The starting design is a 94-residue helical minibinder against a type 1 pili tip component from Oceanospirillaceae, possibly a single domain of that protein.

Target: MKRLQSLLQEWQNHASQTLDDKEYSVKLSRQDAARINALADLYPKLDSEDIIRELLHIALDEVEASFPYIKGSKVVATDEEGDPIYEDSGLTPRYLQLTREHIKRLKNAANCPEQ

Starting binder: NNVLSPEEEKIVEQFHEEMSHPLVKEMYRVQHLQALGVSREEPEEDVEEFVEEFEELAEEFVKKHGVEPGSALYKRLMKKLERLKKVIYEVLNQ

Computed backbone of the complex, before any changes:
Amino acid sequence: MKRLQSLLQEWQNHASQTLDDKEYSVKLSRQDAARINALADLYPKLDSEDIIRELLHIALDEVEASFPYIKGSKVVATDEEGDPIYEDSGLTPRYLQLTREHIKRLKNAANCPEQ
Amino acid sequence: NNVLSPEEEKIVEQFHEEMSHPLVKEMYRVQHLQALGVSREEPEEDVEEFVEEFEELAEEFVKKHGVEPGSALYKRLMKKLERLKKVIYEVLNQ
Repeated sequence: MKRLQSLLQEWQNHASQTLDDKEYSVKLSRQDAARINALADLYPKLDSEDIIRELLHIALDEVEASFPYIKGSKVVATDEEGDPIYEDSGLTPRYLQLTREHIKRLKNAANCPEQ
Repeated sequence: NNVLSPEEEKIVEQFHEEMSHPLVKEMYRVQHLQALGVSREEPEEDVEEFVEEFEELAEEFVKKHGVEPGSALYKRLMKKLERLKKVIYEVLNQ
């Protein structure tokens, strides 16, 4: 269930994604470049850029899932018995904040390139 | 017979804490998708999928701690699970 369904869901999310104008130019190790080219040979409907975008999306999801929950002191919810549920004081809230800030910067650059 | 031992009460507290982890992580995951601009096609179905995963985690906890089905401890954990599920619906259906 989880492993296969997770891959199919990530594929569907990739297919619906709108691309930003921001580009990154990166050099890859020989090993990674060879692995990407081999995948492109196995799946001829995908080019190397498609494969890189798919893998990057999956890798970012895995990084985000790997952030440990660190119980904070602030209560964010309470169950019917009054038992508190505490906020995460780890990296997840800061990562979310930084993502929001960068989304705004990217949108602003795309909407007002000459201003 | 319906009174839990101190050791069993600690297991109930541990259950609440351990089940709080995935609940809070899902809250942030949904907020993160919103920040990325990803539209949720079927938000009610997404919440139901998480609730199913949450129930599976609860059963893993029951198995891990050797909690007998039908015991007072088991019934106490299932009541806690149902209350946490209500929190899930309240928080994630906003």

The binder's first helix runs from the target's D83 and P84, past loop residues F67 and Y69, to a helical face bearing L96, T99, R100 and I103. Its third helix sets K80, R83 and K86 against an acidic target patch (D79, E80, E81, D83), while binder V87 rests on target D79 and I85.

All structures and outcomes here are computed, and none has been confirmed by experiment. Each variant is made from, and compared with, the incumbent, the best design so far.

## Variant 1

The substitutions are V to Q at position 24, which packs against target Y69, and K to S at position 80, which forms salt bridges with target D79, E81 and D83. With both made, the binder is predicted to bind far worse. No reliable pose emerges, and either change could be responsible.

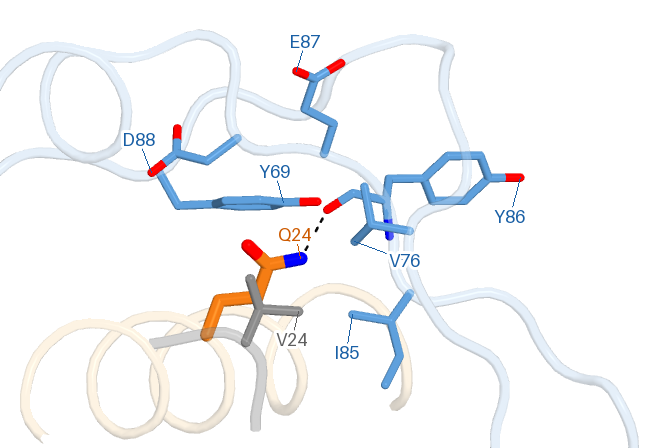
V to Q at position 24 near target Y69 and I85, with the old side chain gray, the new one orange and target residues blue. The close-ups each come from a single predicted structure, whose polar contacts are dashed; the text goes by what most predictions agree on, which may be fewer bonds.

## Variant 2

L to I at position 23, which grazes target I85, accompanies H to F at position 32, which lies on target L96 and T99. The pair is roughly neutral for predicted affinity. I23 remains marginal, while F32 keeps the histidine's partners and adds target R100, suggesting that either flat ring suits this surface. The incumbent stays.

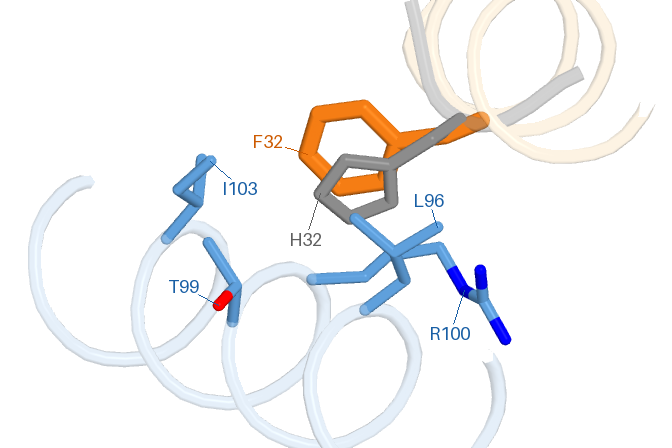
H to F at position 32 by target L96, T99 and R100, with the old binder superimposed on the new pose.

## Variant 3

L becomes F at position 23, at the edge of target I85, and at position 36, against target I103. Here modelled binding falls. F23 now packs against I85, and F36 spreads over target T99, R100 and I103. Binder E90, however, ends up near target E80, and repulsion may outweigh the added packing.

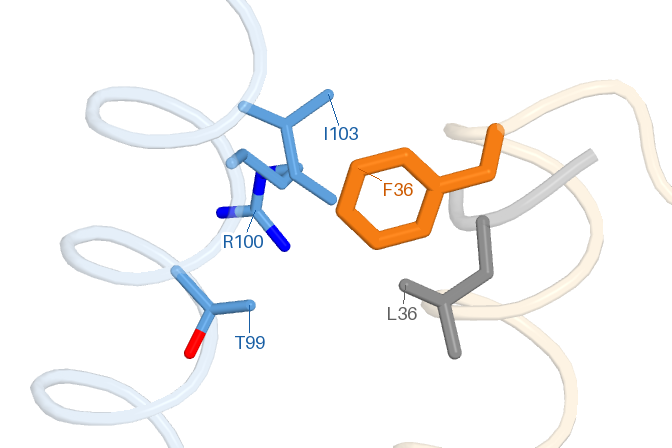
L to F at position 36 by target T99, R100 and I103, with the old binder superimposed on the new pose.

## Variant 4

This variant has H to W at position 16, L to Y at position 36 and R to H at position 83. H16 touches target D83 and hydrogen-bonds to the P84 backbone, L36 meets target I103, and R83 pairs with target E80 and E81. Binding drops, per the model.

W16 adds target D79 and I85, and Y36 hydrogen-bonds to the target's R100 backbone. But H83 replaces the salt bridges with a hydrogen bond to E80, and binder K80 loses target D79. Weaker charge pairing is a plausible cause.

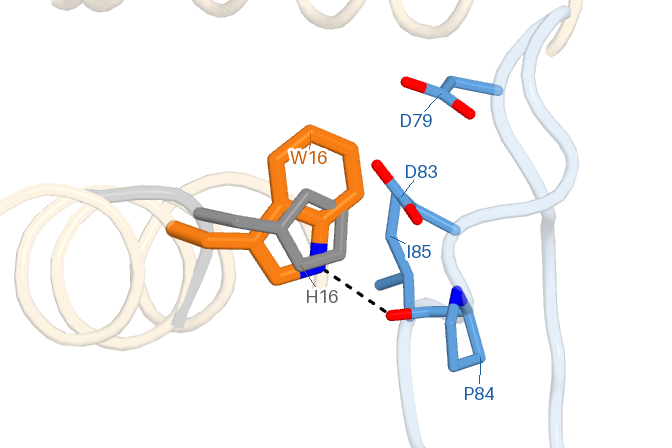
H to W at position 16, with target D79, D83, P84 and I85.

## Variant 5

V to F at position 24, beside target Y69, comes with K to N at position 80, facing the acidic patch. The prediction classes this variant as strongly affinity-reducing, with no dependable pose. The ring may crowd the site and asparagine cannot form salt bridges, but the effects cannot be separated.

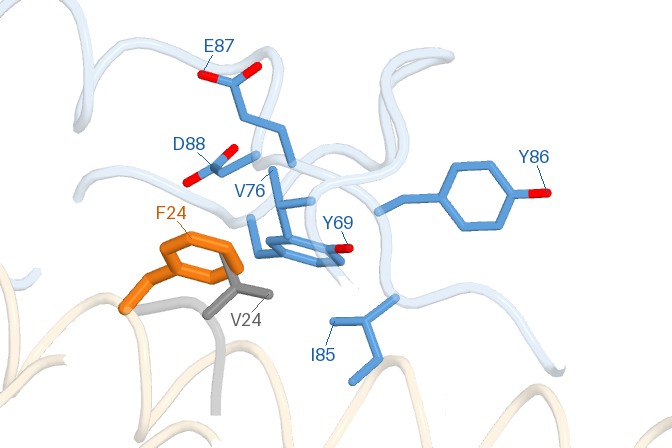
V to F at position 24, with target Y69, V76 and I85.

## Variant 6

The substitutions are K to H at position 25, L to E at position 36 and L to R at position 84. The old residues respectively hydrogen-bond to the target's F67 backbone, pack against its I103 and brush its I85. Predicted binding goes down sharply, and the binder cannot be placed with confidence. Charges beside isoleucines may be costly, as may losing lysine's reach.

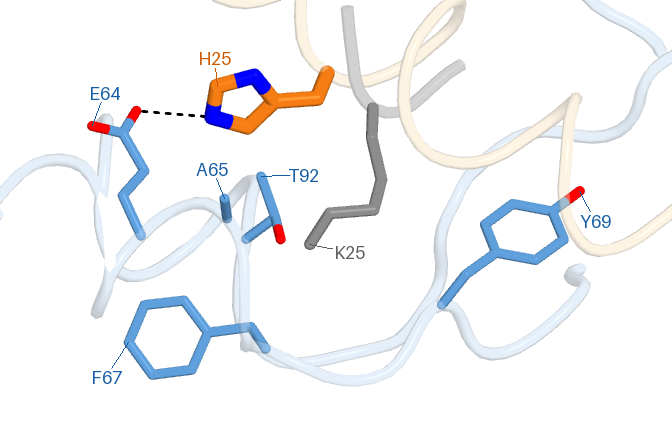
K to H at position 25, with target A65, F67 and Y69.

## Variant 7

H to W at position 16, by target D83 and P84, is paired with V to M at position 87, on target D79 and I85. With these changes, the binder is expected to bind worse. W16 again broadens its contacts, but M87 loses D79 and binder M27 leaves target V76. The larger side chains may shift how the helices sit.

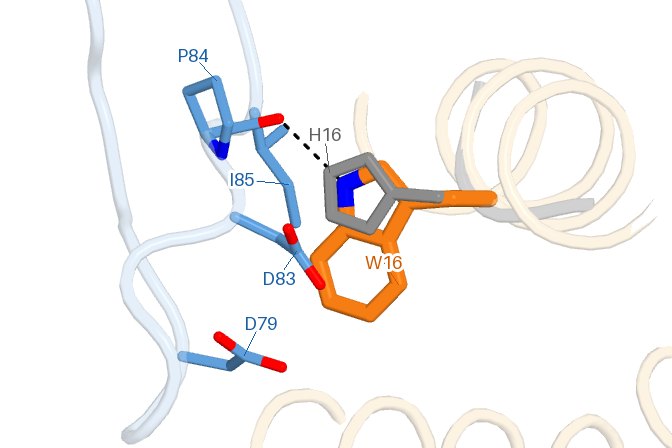
H to W at position 16 beside target D79, D83, P84 and I85.

## Variant 8

This variant takes H to E at position 16, Y to E at position 28 and Q to K at position 31. H16 meets target D83 and P84, Y28 covers target D88, T92 and P93, and Q31 has no stable partner. The substitutions are about neutral for computed affinity, so the incumbent stays.

E16 sits near the like-charged D83, E28 retains only P93, and K31 finds no partner. Binder K80 also loses target E81. New salt bridges from binder R83 to target D79 and D83 may compensate.

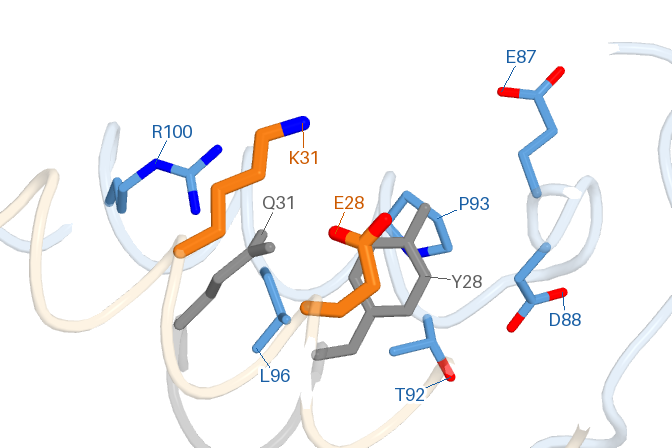
Y to E at position 28 and Q to K at position 31, with target D88, T92, P93 and L96.

## Variant 9

H to R at position 21, against target Y69, joins E to K at position 45, which has no lasting target contact. Here predicted binding rises, and the variant becomes the incumbent, carrying both substitutions forward.

R21 still lies on Y69 and K45 stays unengaged, so the contacts do not explain the gain. Arginine can stack well on an aromatic ring, and both changes make the binder more positive, which may suit the target's acidic surface.

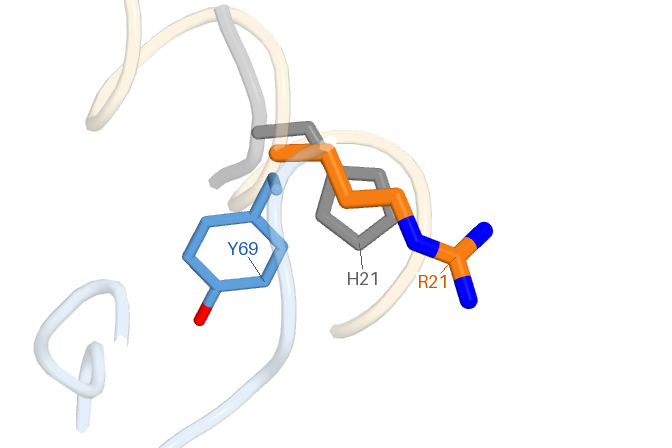
H to R at position 21, with target Y69.

## Variant 10

The substitutions are Y to M at position 28, A to I at position 35 and L to A at position 36. In the incumbent, Y28 covers target D88, T92 and P93, A35 touches target R100, and L36 meets target T99 and I103. Binding drops steeply, per the model.

M28 settles on target T92 and L96, I35 keeps R100, and A36 loses contact. Since variant 8 tolerates losing the tyrosine, the missing leucine is a reasonable suspect, though it is not isolated.

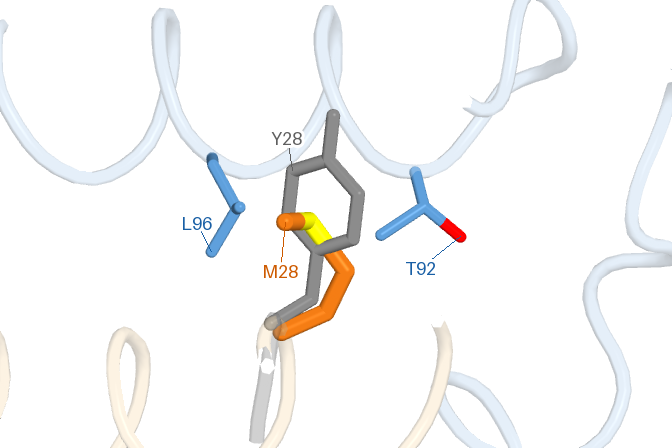
Y to M at position 28 by target T92 and L96, with the old binder superimposed on the new pose.

## Variant 11

L to M at position 23, barely reaching target I85, comes with K to D at position 80, salt-bridged to target D79, E81 and D83. The computed classification is affinity-reducing.

M23 packs against I85, but D80 has no stable partner. Binder H16 loses target D83 and P84, and binder R83 trades its salt bridge to target E80 for one to D79. Repulsion probably loosens this end. A pose survives even this charge reversal, so lost charge alone may not explain variants 1 and 5.

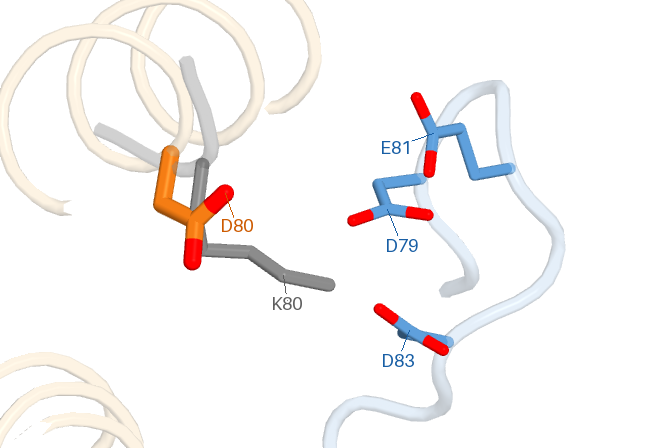
K to D at position 80, with target D79, E81 and D83.

## Variant 12

This variant has R to N at position 21, K to R at position 25 and K to M at position 80. R21 and K25 both touch target Y69, K25 hydrogen-bonds to the target's A65 and F67 backbone, and K80 engages the acidic patch. Modelled binding goes down a long way, leaving no trustworthy pose. Disturbing the loop and the patch together may be too much.

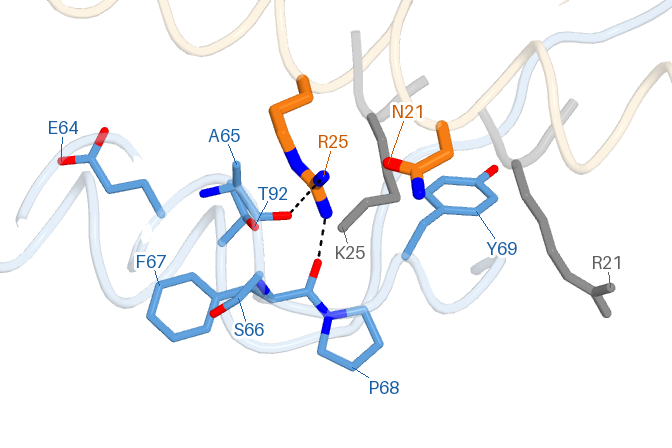
K to R at position 25 and R to N at position 21, with target A65, F67 and Y69.

## Variant 13

The substitutions are S to T at position 20, K to E at position 25 and K to L at position 79. S20 grazes target I85, K25 bonds to the target's A65 and F67 backbone, and K79 brushes target E81. With all three made, the binder is predicted to bind far worse.

T20 packs against I85 and L79 stays peripheral. E25 touches target Y69 but loses the backbone bonds, probably because glutamate cannot donate hydrogen bonds to carbonyls as lysine does.

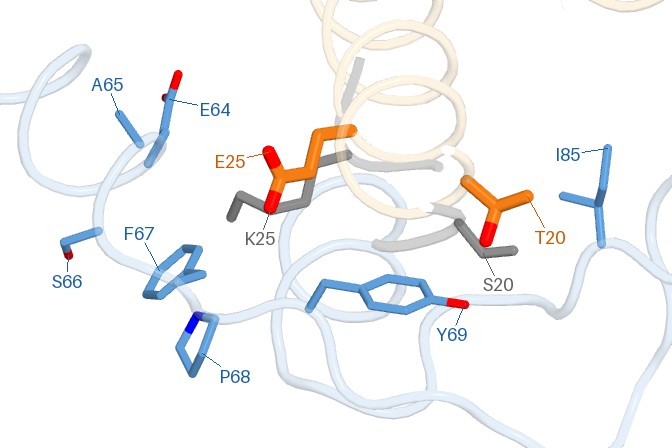
K to E at position 25 and S to T at position 20, with target A65, F67, Y69 and I85.

## Variant 14

V to H at position 24, on target Y69, joins A to L at position 35, on target R100, and K to N at position 80, at the acidic patch. These substitutions greatly reduce predicted affinity, and no credible pose remains. As in variants 1 and 5, V24 may be hard to enlarge, but K80 changes alongside it each time.

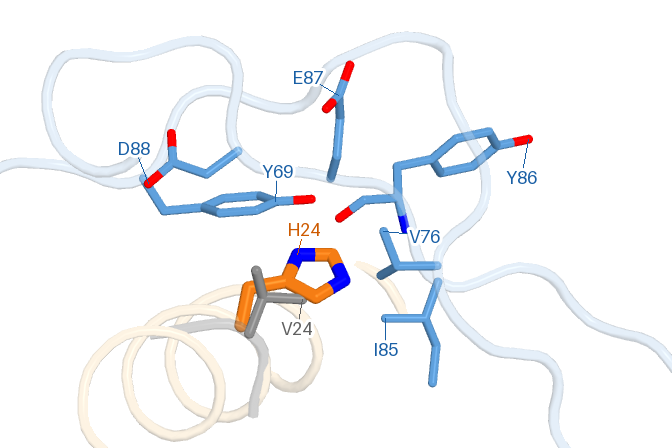
V to H at position 24 near target Y69 and I85, with the variant overlaid on the earlier design's pose.

## Variant 15

S to W at position 20, just touching target I85, accompanies L to N at position 36, on target T99 and I103. Here computed binding falls sharply, with no convincing placement. Tryptophan may not fit where serine does, and asparagine is a poor partner for isoleucine.

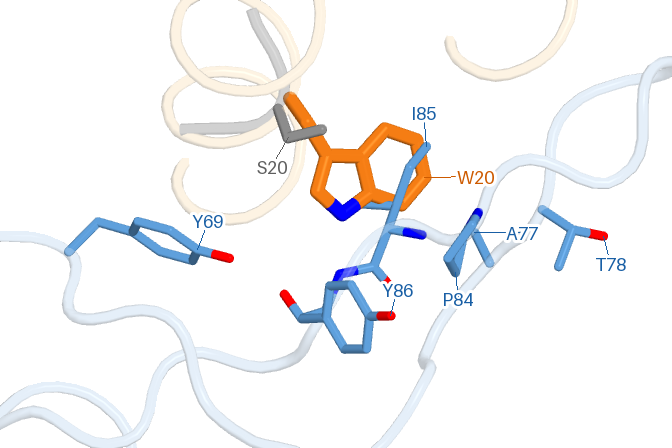
S to W at position 20 near target Y69 and I85, with the variant overlaid on the earlier design's pose.

## Variant 16

The substitutions are E to M at position 26, L to E at position 33 and P to L at position 43. None of the old residues contacts the target consistently. Binding rises, per the model, and all three carry forward in the new incumbent.

The new residues also stay off the target, but others shift. Binder R29 gains a salt bridge to target E64, binder K25 reaches target T92, binder M27 moves from target V76 to A77, and binder A35 leaves target R100. The benefit seems indirect, perhaps through how the helices settle.

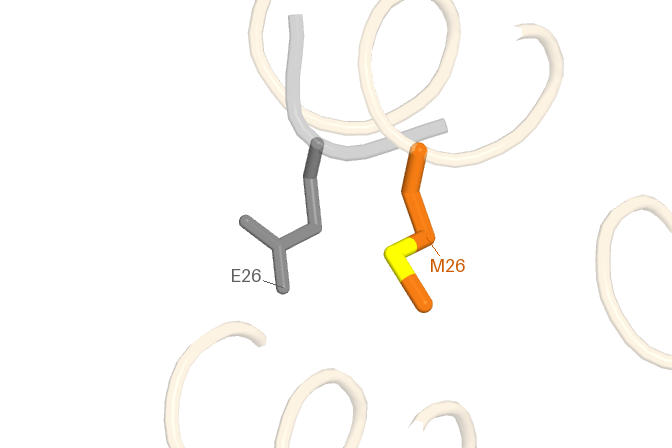
E to M at position 26, with no target residue near enough to show.

## Variant 17

This variant takes H to D at position 32, K to N at position 79 and K to R at position 80. H32 lies on target L96, T99 and R100 and hydrogen-bonds to R100, K79 has no stable partner, and K80 pairs with the acidic patch. The predicted classification is strongly affinity-reducing, without a reliable pose. Aspartate lacks the ring shared by histidine and phenylalanine, which may matter, although arginine could also fit poorly despite keeping the charge.

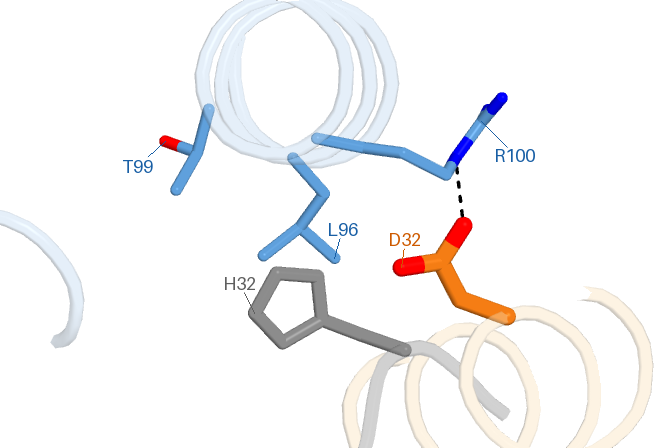
H to D at position 32, with target L96, T99 and R100.

## The final design and what the target favors

The best design is variant 16, which adds R21, M26, E33, L43 and K45 to the start. It is predicted to bind far better than the starting design, with a confidently modelled interface.

Final binder: NNVLSPEEEKIVEQFHEEMSRPLVKMMYRVQHEQALGVSREELEKDVEEFVEEFEELAEEFVKKHGVEPGSALYKRLMKKLERLKKVIYEVLNQ

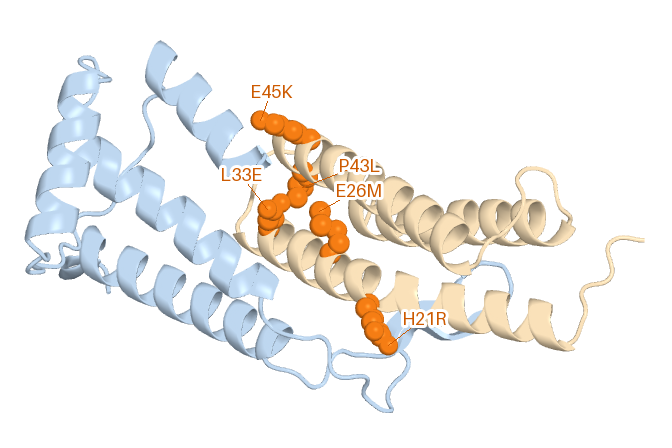
The final complex, with the target pale blue, the binder pale orange and side chains that differ from the start as orange spheres.

The predictions favor positive binder residues against the target's acidic patch: lysine at 80, supported by R83 and K86. At the target's Y69 loop, they favor arginine at 21, a compact valine at 24 and lysine at 25 to bond with the backbone. Nearby, binder R29 pairs with target E64, and binder E17 with target K71. On the target's helical face, they favor a ring at binder position 32 and leucine at 36 against target I103.

Variants that replace binder V24, K25, L36 or K80 all fare worse, as do those with tryptophan at 16 or 20, although no substitution is tested alone. Extra bulk at the interface does not pay in these models, even when it adds contacts. The predicted gains come with keeping the main contacts intact while changing residues at the edge of the interface or away from it.